Nanobody mutations against a GIY-YIG domain-containing protein

Target, a GIY-YIG domain-containing protein or one domain of it: MHYVYVLECADGSLYTGYTTDVERRVREHDAGEGAKYTRGRTPVELRHTEAYETKSAAMSREYEIKQFSRARKERLIE

Starting binder, a 114-residue nanobody (VHH): QVQLVESGGGLVQVGGSLRLSCVVSGSISSFNTMGWYRQAPGKRREMVADILPGGTAFYAGSVKGRFTISRDNAKKTSYLQMNNVKPEDTGVYYCRLSGPEVYWGQGTQVTVSS

Predicted structure:
């Protein structure tokens, strides 16, 4: 299963990512080993996930969400 | 189209147990995360539990160890088992279906009495 996820960082910023293992990836972000963007902004909170059968579908959706305004992302994570 | 119907709410004694159910009807285009949220009077709606399609669960700290979320993908149903309930668990419990579109149920009232 392929996942797109949205994290809320400690400073209130939102991070969108792709993974096959959400629990592992969240732990990596919390440890400061996830992404350059989330380093120094821990702890992170998982706010949204979407599951897809294929990597290409998940990555296409990840790209789409990354293009969203803050307001549009807020509607996903309510 | 897509509808979420919660059931199982009601009155429960402090320290007691209650099981909530949420049935999804209609067409959905992908596997979804199913979740439970709650809203107490005068408070903001808060996450209680989420469960991924593969069965991995995440919990709010205030319910960890007391509540268990589960799902039956064949029945398109999620369950929230509430054990050792406390007065602060009182509120309206909402089922949430997370995916490309987000869907909410209408809510079921849970009241914890002493």
């Amino acid at each position: 299963m392929h996942y797109v996820y949205v994290l809320e960082c400690a400073d209130g910023s939102l991070y969108t990512g792709y993974t096959t293992d959400v629990e592992r990836r969240v732990r990596e972000h919390d440890a400061g080993e996830g992404a350059k963007y989330t380093r120094g902004r821990t702890p992170v909170e998982l706010r949204h996930t979407e599951a897809y059968e294929t990597k290409s579908a998940a990555m296409s959706r990840e790209y789409e969400i990354k293009q969203f305004s803050r307001a549009r992302k807020e509607r996903l994570i309510e | 189209q897509v509808q979420l119907v919660e059931s199982g709410g009601g009155l429960v004694q402090v320290g007691g147990s209650l099981r909530l159910s949420c049935v999804v009807s209609g067409s959905i285009s992908s596997f979804n995360t199913m979740g439970w949220y709650r809203q107490a009077p005068g408070k903001r709606r808060e996450m209680v539990a989420d469960i991924l399609p593969g069965g991995t669960a995440f919990y709010a700290g205030s319910v960890k160890g007391r509540f268990t979320i589960s799902r039956d993908n064949a029945k398109k149903t999620s369950y929230l088992q509430m054990n050792n309930v406390k007065p602060e668990d009182t509120g309206v419990y909402y089922c949430r279906l997370s995916g490309p579109e987000v869907y909410w149920g209408q809510g079921t009232q849970v009241t914890v009495s002493s």

Residues are numbered sequentially along each chain, without an antibody numbering scheme. All structures here were modelled, and every reported effect on binding came from a calculation rather than an experiment.

The site lay along the target's strand from E45 to Y52, together with strand residue Y3 and neighbouring helices. In the starting model, the binder's T33 in CDR1 hydrogen-bonded to target T49. In CDR2, L52 rested against target Y3, V22 and T49, T56 against E23, and F58 against V22, E23 and L46. In CDR3, R96 hydrogen-bonded to the backbone of target L76, S98 bonded to H48 and the backbone of T49, and P100 lay against E50. Every mutation below was made in the binder, on the running best, which at first was this starting design.

Candidate 1. In the S98T variant, the bond with the target was predicted to be weaker than in the running best. The CDR3 serine had hydrogen-bonded to target H48 and the backbone of T49, whereas the threonine variant could not be placed reliably on the target. Threonine keeps the hydroxyl but adds a methyl group, which may have crowded the strand or turned the hydroxyl away from its partners. S98 was retained.

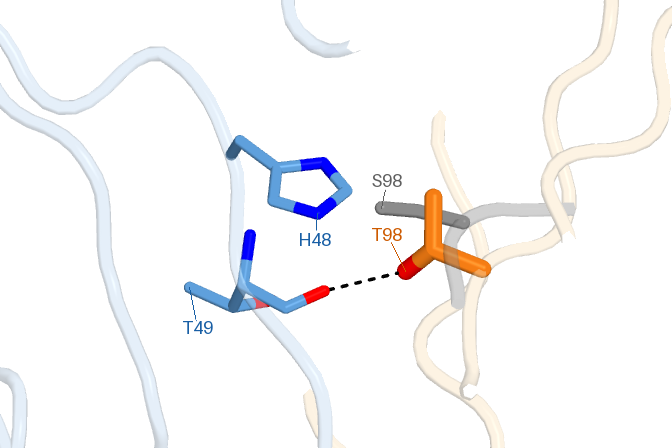
S98T beside target H48 and T49, with the old side chain in gray, the new one in orange and the target's residues in blue. Throughout, dashed lines are the polar contacts of just the one model drawn; the text follows the consensus of the predictions, so the two can differ.

Candidate 2. T56V was computed to be about neutral for binding. This CDR2 position leaned against target E23 as either threonine or valine. Elsewhere, binder F31 settled against target A51, and binder P100 lost its contact with E50. The two side chains have nearly the same shape, so the hydroxyl apparently contributed little. The starting design remained the running best.

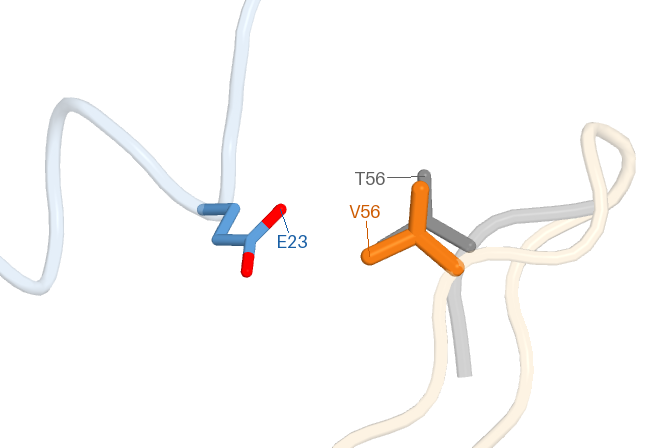
T56V next to target E23.

Candidate 3. The complex between the target and the F31L/T56V/F58L variant was predicted to hold together more tightly than the running best. In CDR1, F31 had only grazed target A51, while L31 nestled against M1, a flexible hydrophobic partner suited to leucine. In CDR2, V56 made only slight contact with target E23, and L58 kept V22 and E23 but gave up L46. Binder framework residue R44 gained a salt bridge to target E8, although it also approached the like-charged R47. Since T56V alone had been neutral, one or both leucines probably mattered, but this candidate could not separate them. All three mutations were carried forward.

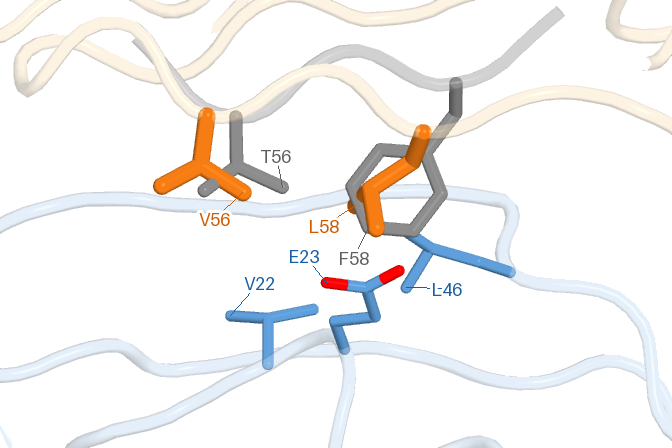
F58L and T56V with target V22, E23 and L46.

Candidate 4. In the G99Q variant, the modelled bond with the target was weaker than in the running best. G99 in CDR3 had skimmed target H48, T49 and E50, and with glutamine no dependable binding arrangement emerged. The loop may have passed too close to the strand to admit a long side chain, or needed a backbone conformation that favors glycine. G99 stayed.

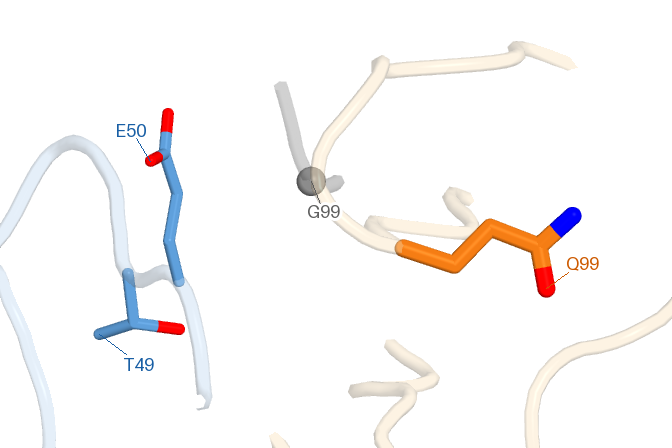
G99Q alongside target T49 and E50.

Candidate 5. P53A, V56I and P100Y together were a predicted loss for binding. In CDR2, P53 had sat against target A51, which the smaller alanine only brushed, and I56 lost even the light contact that valine had made with E23. In CDR3, position 100 moved from target E50 to R61 on becoming tyrosine. Removing two prolines may have loosened the loops, but the loss could not be assigned to any one mutation. None was kept.

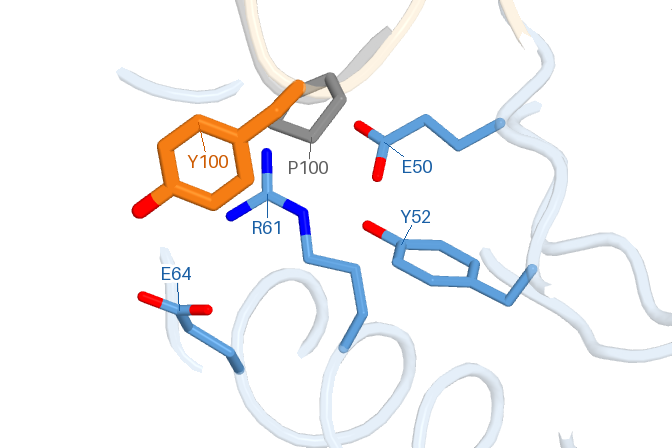
P100Y among target E50, Y52, R61 and E64.

Candidate 6. The complex between the target and the R96W variant was predicted to be far less stable than the running best. R96 in CDR3 had hydrogen-bonded to target H48 and the backbone of L76, and the tryptophan variant found no trustworthy position on the target. Arginine offers several hydrogen-bond donors at the end of a long, flexible chain. A rigid, bulky indole probably could not reach the same partners. R96 was retained.

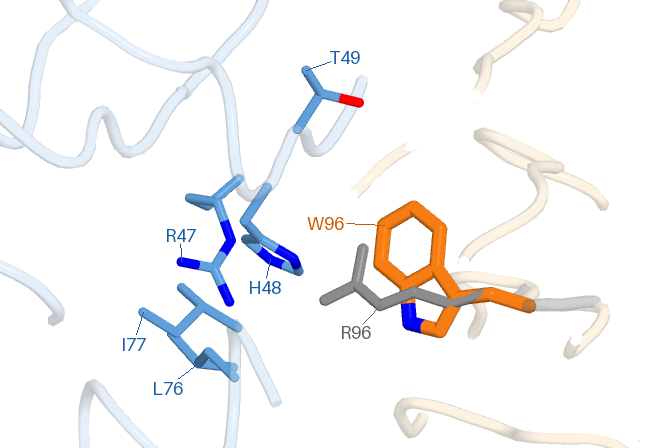
R96W laid onto the earlier design's pose, with target R47, H48, T49, L76 and I77.

Candidate 7. In the T33V variant, the bond with the target was computed to be stronger than in the running best. The CDR1 threonine had hydrogen-bonded to target T49, and valine made a nonpolar contact with the same residue. Binder K64 also gained a salt bridge to target E23, while binder L52 slipped away from V22. A hydrogen bond has to repay the cost of stripping water from both partners, and a methyl group of similar size may have been the better fit here. T33V joined the running best.

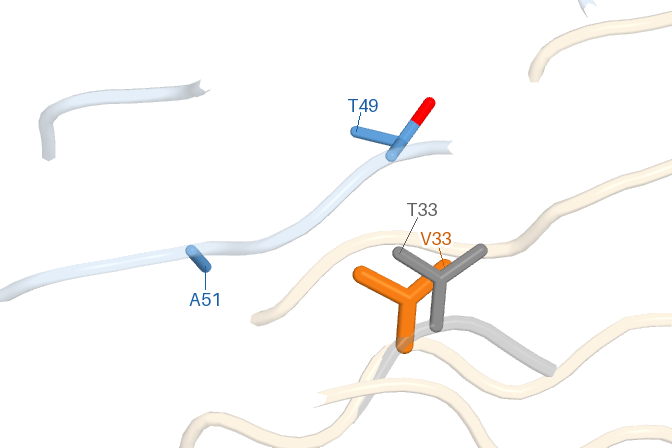
T33V facing target T49 and A51.

Candidate 8. L31F, which restored the original CDR1 residue, was a predicted loss for binding. Leucine and phenylalanine both lay against target M1 and E53. Binder V33 picked up a contact with target E50, but binder R44 lost a salt bridge with E45. The unchanged partners at position 31 did not explain the result, though the larger ring may have shifted how the binder sat. L31 stayed.

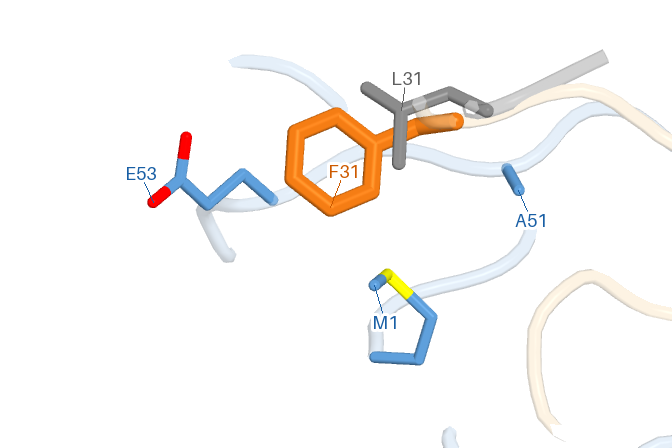
L31F near target M1, A51 and E53.

Candidate 9. The complex between the target and the L52A/P100T variant was expected to be much weaker than the running best. L52 in CDR2 had rested on target Y3, and the backbone of P100 in CDR3 had hydrogen-bonded to R61. With both replaced, the model gave no reliable placement for the binder. Alanine would remove most of the hydrophobic surface offered to Y3, and threonine would relax the loop's backbone. Either could have been responsible, and both were dropped.

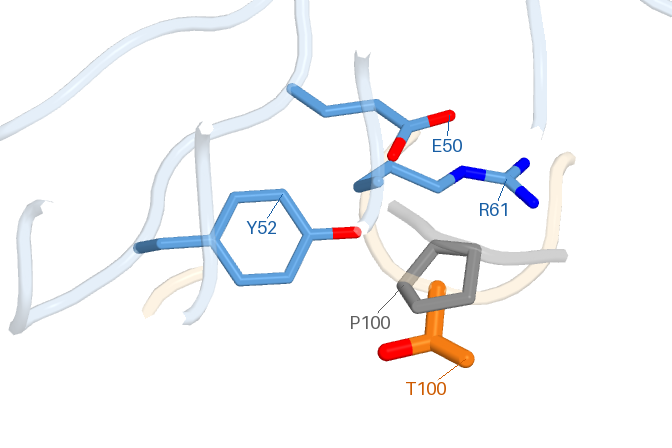
P100T laid onto the earlier design's pose, with target E50, Y52 and R61.

Candidate 10. In the D50S variant, the predicted bond with the target was about as strong as in the running best. D50 in CDR2 had been in marginal contact with target L46 and T49, and serine made no lasting contact at all. The carboxylate therefore seemed dispensable, but exchanging it for a small polar group brought no clear benefit. The running best was unchanged.

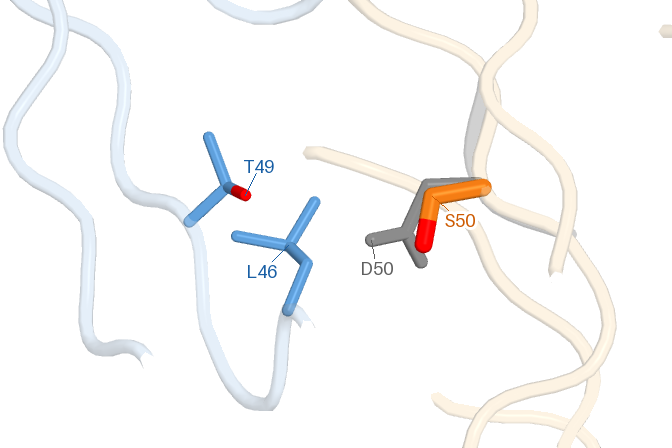
D50S opposite target L46 and T49.

Candidate 11. D50T was a computed gain for binding. Threonine only brushed target L46, where aspartate had brushed L46 and T49, so direct contact did not account for the gain. Around it, binder framework residue M47 formed a backbone hydrogen bond to target E45 and binder L52 returned to V22, while binder K64 lost its salt bridge to E23. Serine had removed the same charge without benefit, which suggested that threonine's extra methyl group or branched shape helped to seat the neighbouring residues. D50T was carried forward.

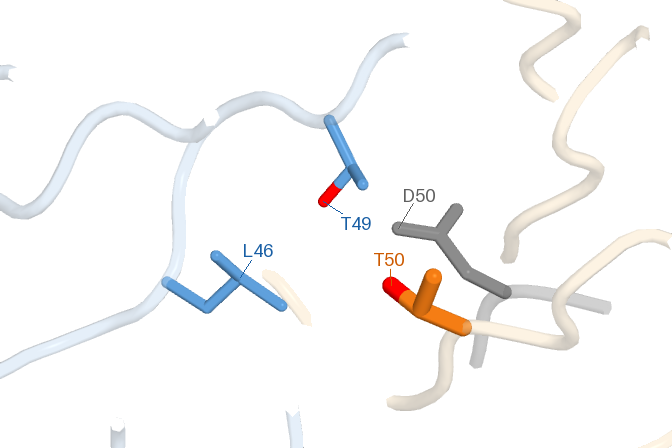
D50T opposite target L46 and T49.

Candidate 12. The complex between the target and the L31F variant, now made with T50 present, was predicted to be less tight than the running best. Both residues again contacted target M1 and E53. Binder V33 gained contact with target E50 and the backbone of binder P100 bonded to R61, but the backbone bond from binder M47 to E45 disappeared. In both backgrounds, phenylalanine had cost a framework interaction with E45, consistent with a small shift of the whole binder. L31 was kept.

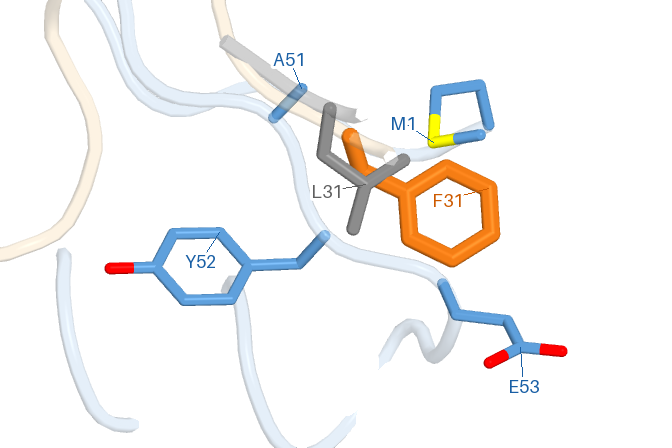
L31F with target M1, A51, Y52 and E53.

Candidate 13. In the V56Y/R96Y variant, the modelled bond with the target was far weaker than in the running best. V56 in CDR2 had been just within reach of target E23, while R96 in CDR3 had bonded to H48 and the backbone of L76. The double mutant could not be docked with any certainty. The result echoed R96W and suggested that an aromatic ring was a poor substitute for this arginine, although the bulkier residue at 56 may also have contributed. Neither mutation was kept.

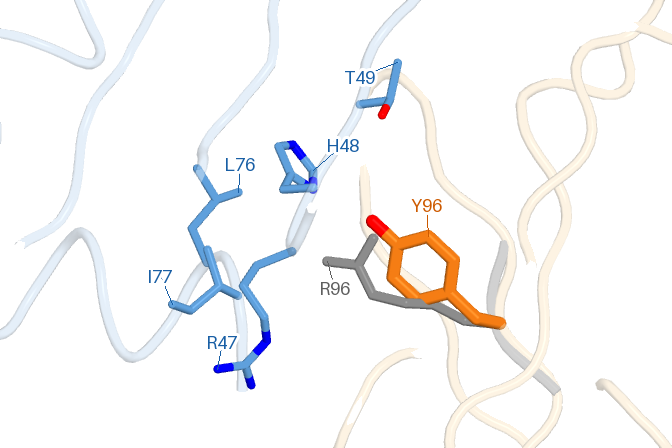
R96Y laid onto the earlier design's pose, with target R47, H48, T49, L76 and I77.

Candidate 14. I28V was predicted to be roughly binding-neutral. Neither isoleucine nor valine at this CDR1 position made persistent contact with the target, and the only difference elsewhere was that binder V33 touched target E50. Trimming one carbon from a residue outside the interface evidently mattered little. I28 remained in the running best.

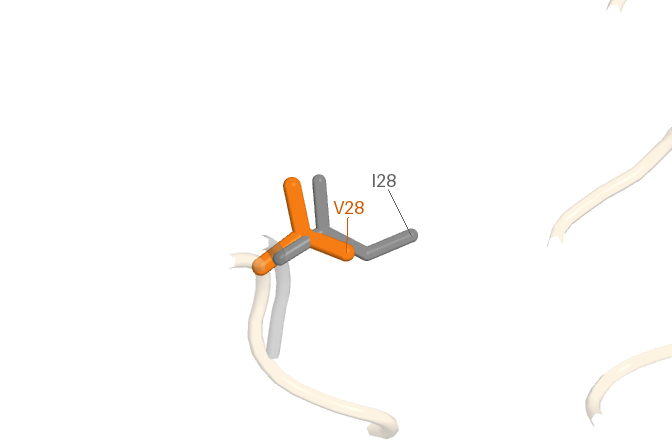
I28V, with no target residue close enough to be drawn.

Candidate 15. The complex between the target and the L31Y/L52K/V56I variant was computed to be far weaker than the running best. Beforehand, L31 in CDR1 had contacted target M1 and E53, L52 in CDR2 had covered Y3 and V22, and V56 had grazed E23. Afterwards there was no credible bound arrangement to inspect. Lysine would bring a charge to a hydrophobic patch, and tyrosine would put a ring where phenylalanine had already fared poorly. The individual effects were unresolved, and all three mutations were discarded.

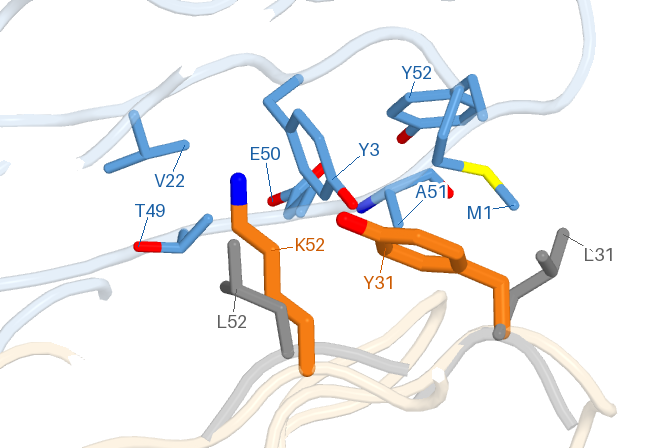
L31Y and L52K laid onto the earlier design's pose, with target M1, Y3, V22 and T49 to Y52.

Candidate 16. In the G54D/P100R variant, the bond with the target was predicted to be stronger than in the running best. Neither G54 in CDR2 nor P100 in CDR3 had held a stable target contact in that design. D54 came only lightly against target Y3, whereas R100 lay along R61 and formed a salt bridge with E64. Binder L31 also gained contact with target A51. Arginines can stack despite their like charges, especially with a carboxylate nearby to offset the repulsion. R100 was thus the more plausible source of the gain, but it was not tested alone. Both mutations were carried forward.

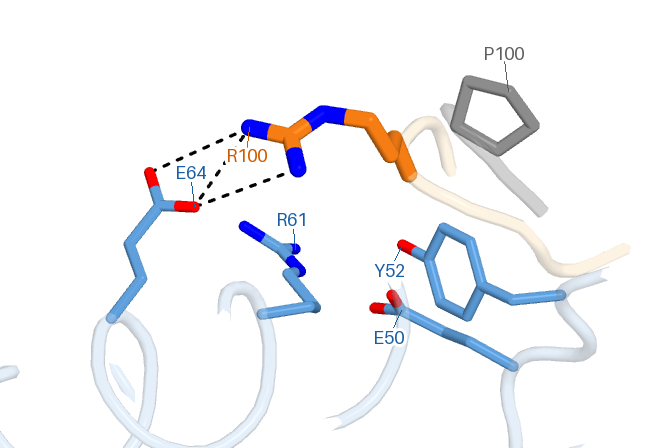
P100R among target E50, Y52, R61 and E64.

Candidate 17. L58Y was a predicted loss for binding. The CDR2 leucine had fitted against target V22 and E23. Tyrosine kept E23 and reached V26 and L46, but lost V22. A compact aliphatic side chain may have matched this helix surface better than a long ring with a polar tip, despite the ring's wider reach. L58 stayed.

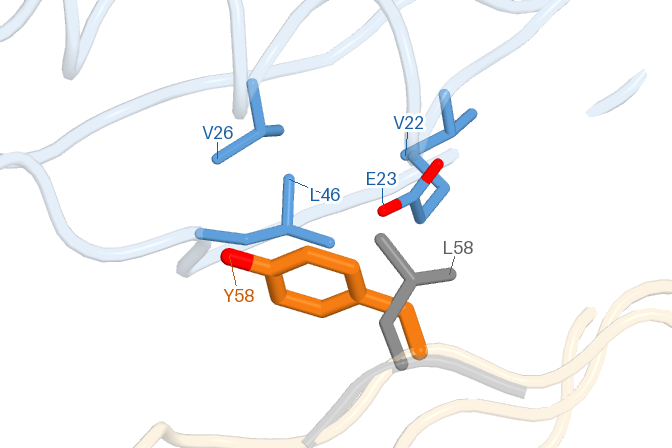
L58Y against target V22, E23, V26 and L46.

Candidate 18. The complex between the target and the L52N/A57S/L58T variant was expected to be much less stable than the running best. All three positions lay in CDR2, where L52 had contacted target Y3 and V22, A57 had brushed E23, and L58 had contacted V22 and E23. The variant's position on the target could not be established. Making all three more polar probably removed the hydrophobic cover around V22, though no single mutation could be blamed. None was kept.

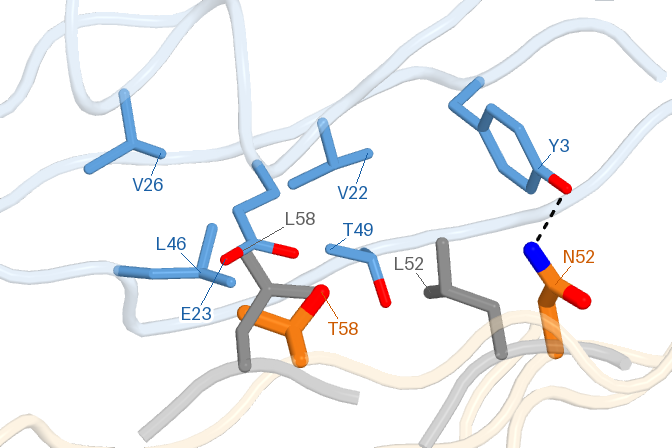
L52N and L58T laid onto the earlier design's pose, with target Y3, V22, E23, V26, L46 and T49.

The best design overall was candidate 16, carrying F31L, T33V, D50T, G54D, T56V, F58L and P100R. It was predicted to bind far better than the starting design, and its interface was modelled with confidence.

Final binder: QVQLVESGGGLVQVGGSLRLSCVVSGSISSLNVMGWYRQAPGKRREMVATILPDGVALYAGSVKGRFTISRDNAKKTSYLQMNNVKPEDTGVYYCRLSGREVYWGQGTQVTVSS

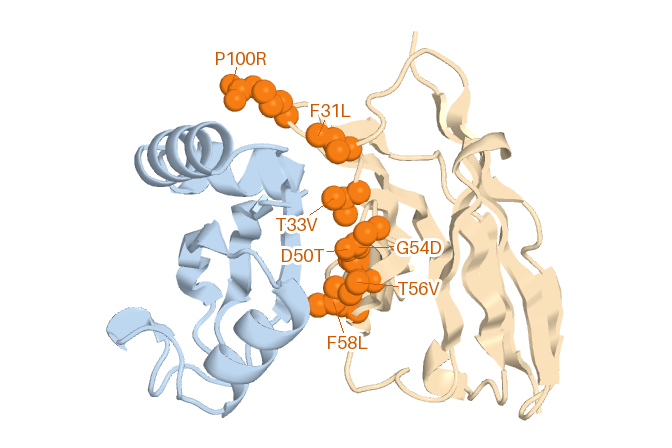
The whole final complex, with the target in pale blue, the binder in pale orange and the side chains that differ from the start as orange spheres.

For this target, the predictions favored aliphatic side chains in CDR1 and CDR2. Binder L31 lay against target M1, A51, Y52 and E53, V33 against T49, L52 against Y3 and V22, and L58 against V22 and E23, with P53 resting on A51. Single mutations supported the choices at 31, 33 and 58, while L52 and P53 were only ever changed alongside other residues. Threonine was preferred at 50, apparently for an indirect reason, and the conservative exchanges I28V and T56V made little difference.

In CDR3, the predictions favored precise polar contacts: R96 to target H48 and the backbone of L76, and S98 to the backbone of T49, with glycine kept at 99. R100, introduced together with D54, added a salt bridge to target E64. The binder's framework completed the interface, with Y37 bonded to the backbone of target R47, R44 paired with E8 and E45, M47 against E45, and W104 against E78, although none of these positions was mutated. The calculations argued against aromatic rings at binder positions 31 and 96, tyrosine at 58, added bulk at 98 and 99, and combinations that made L52 smaller, polar or charged.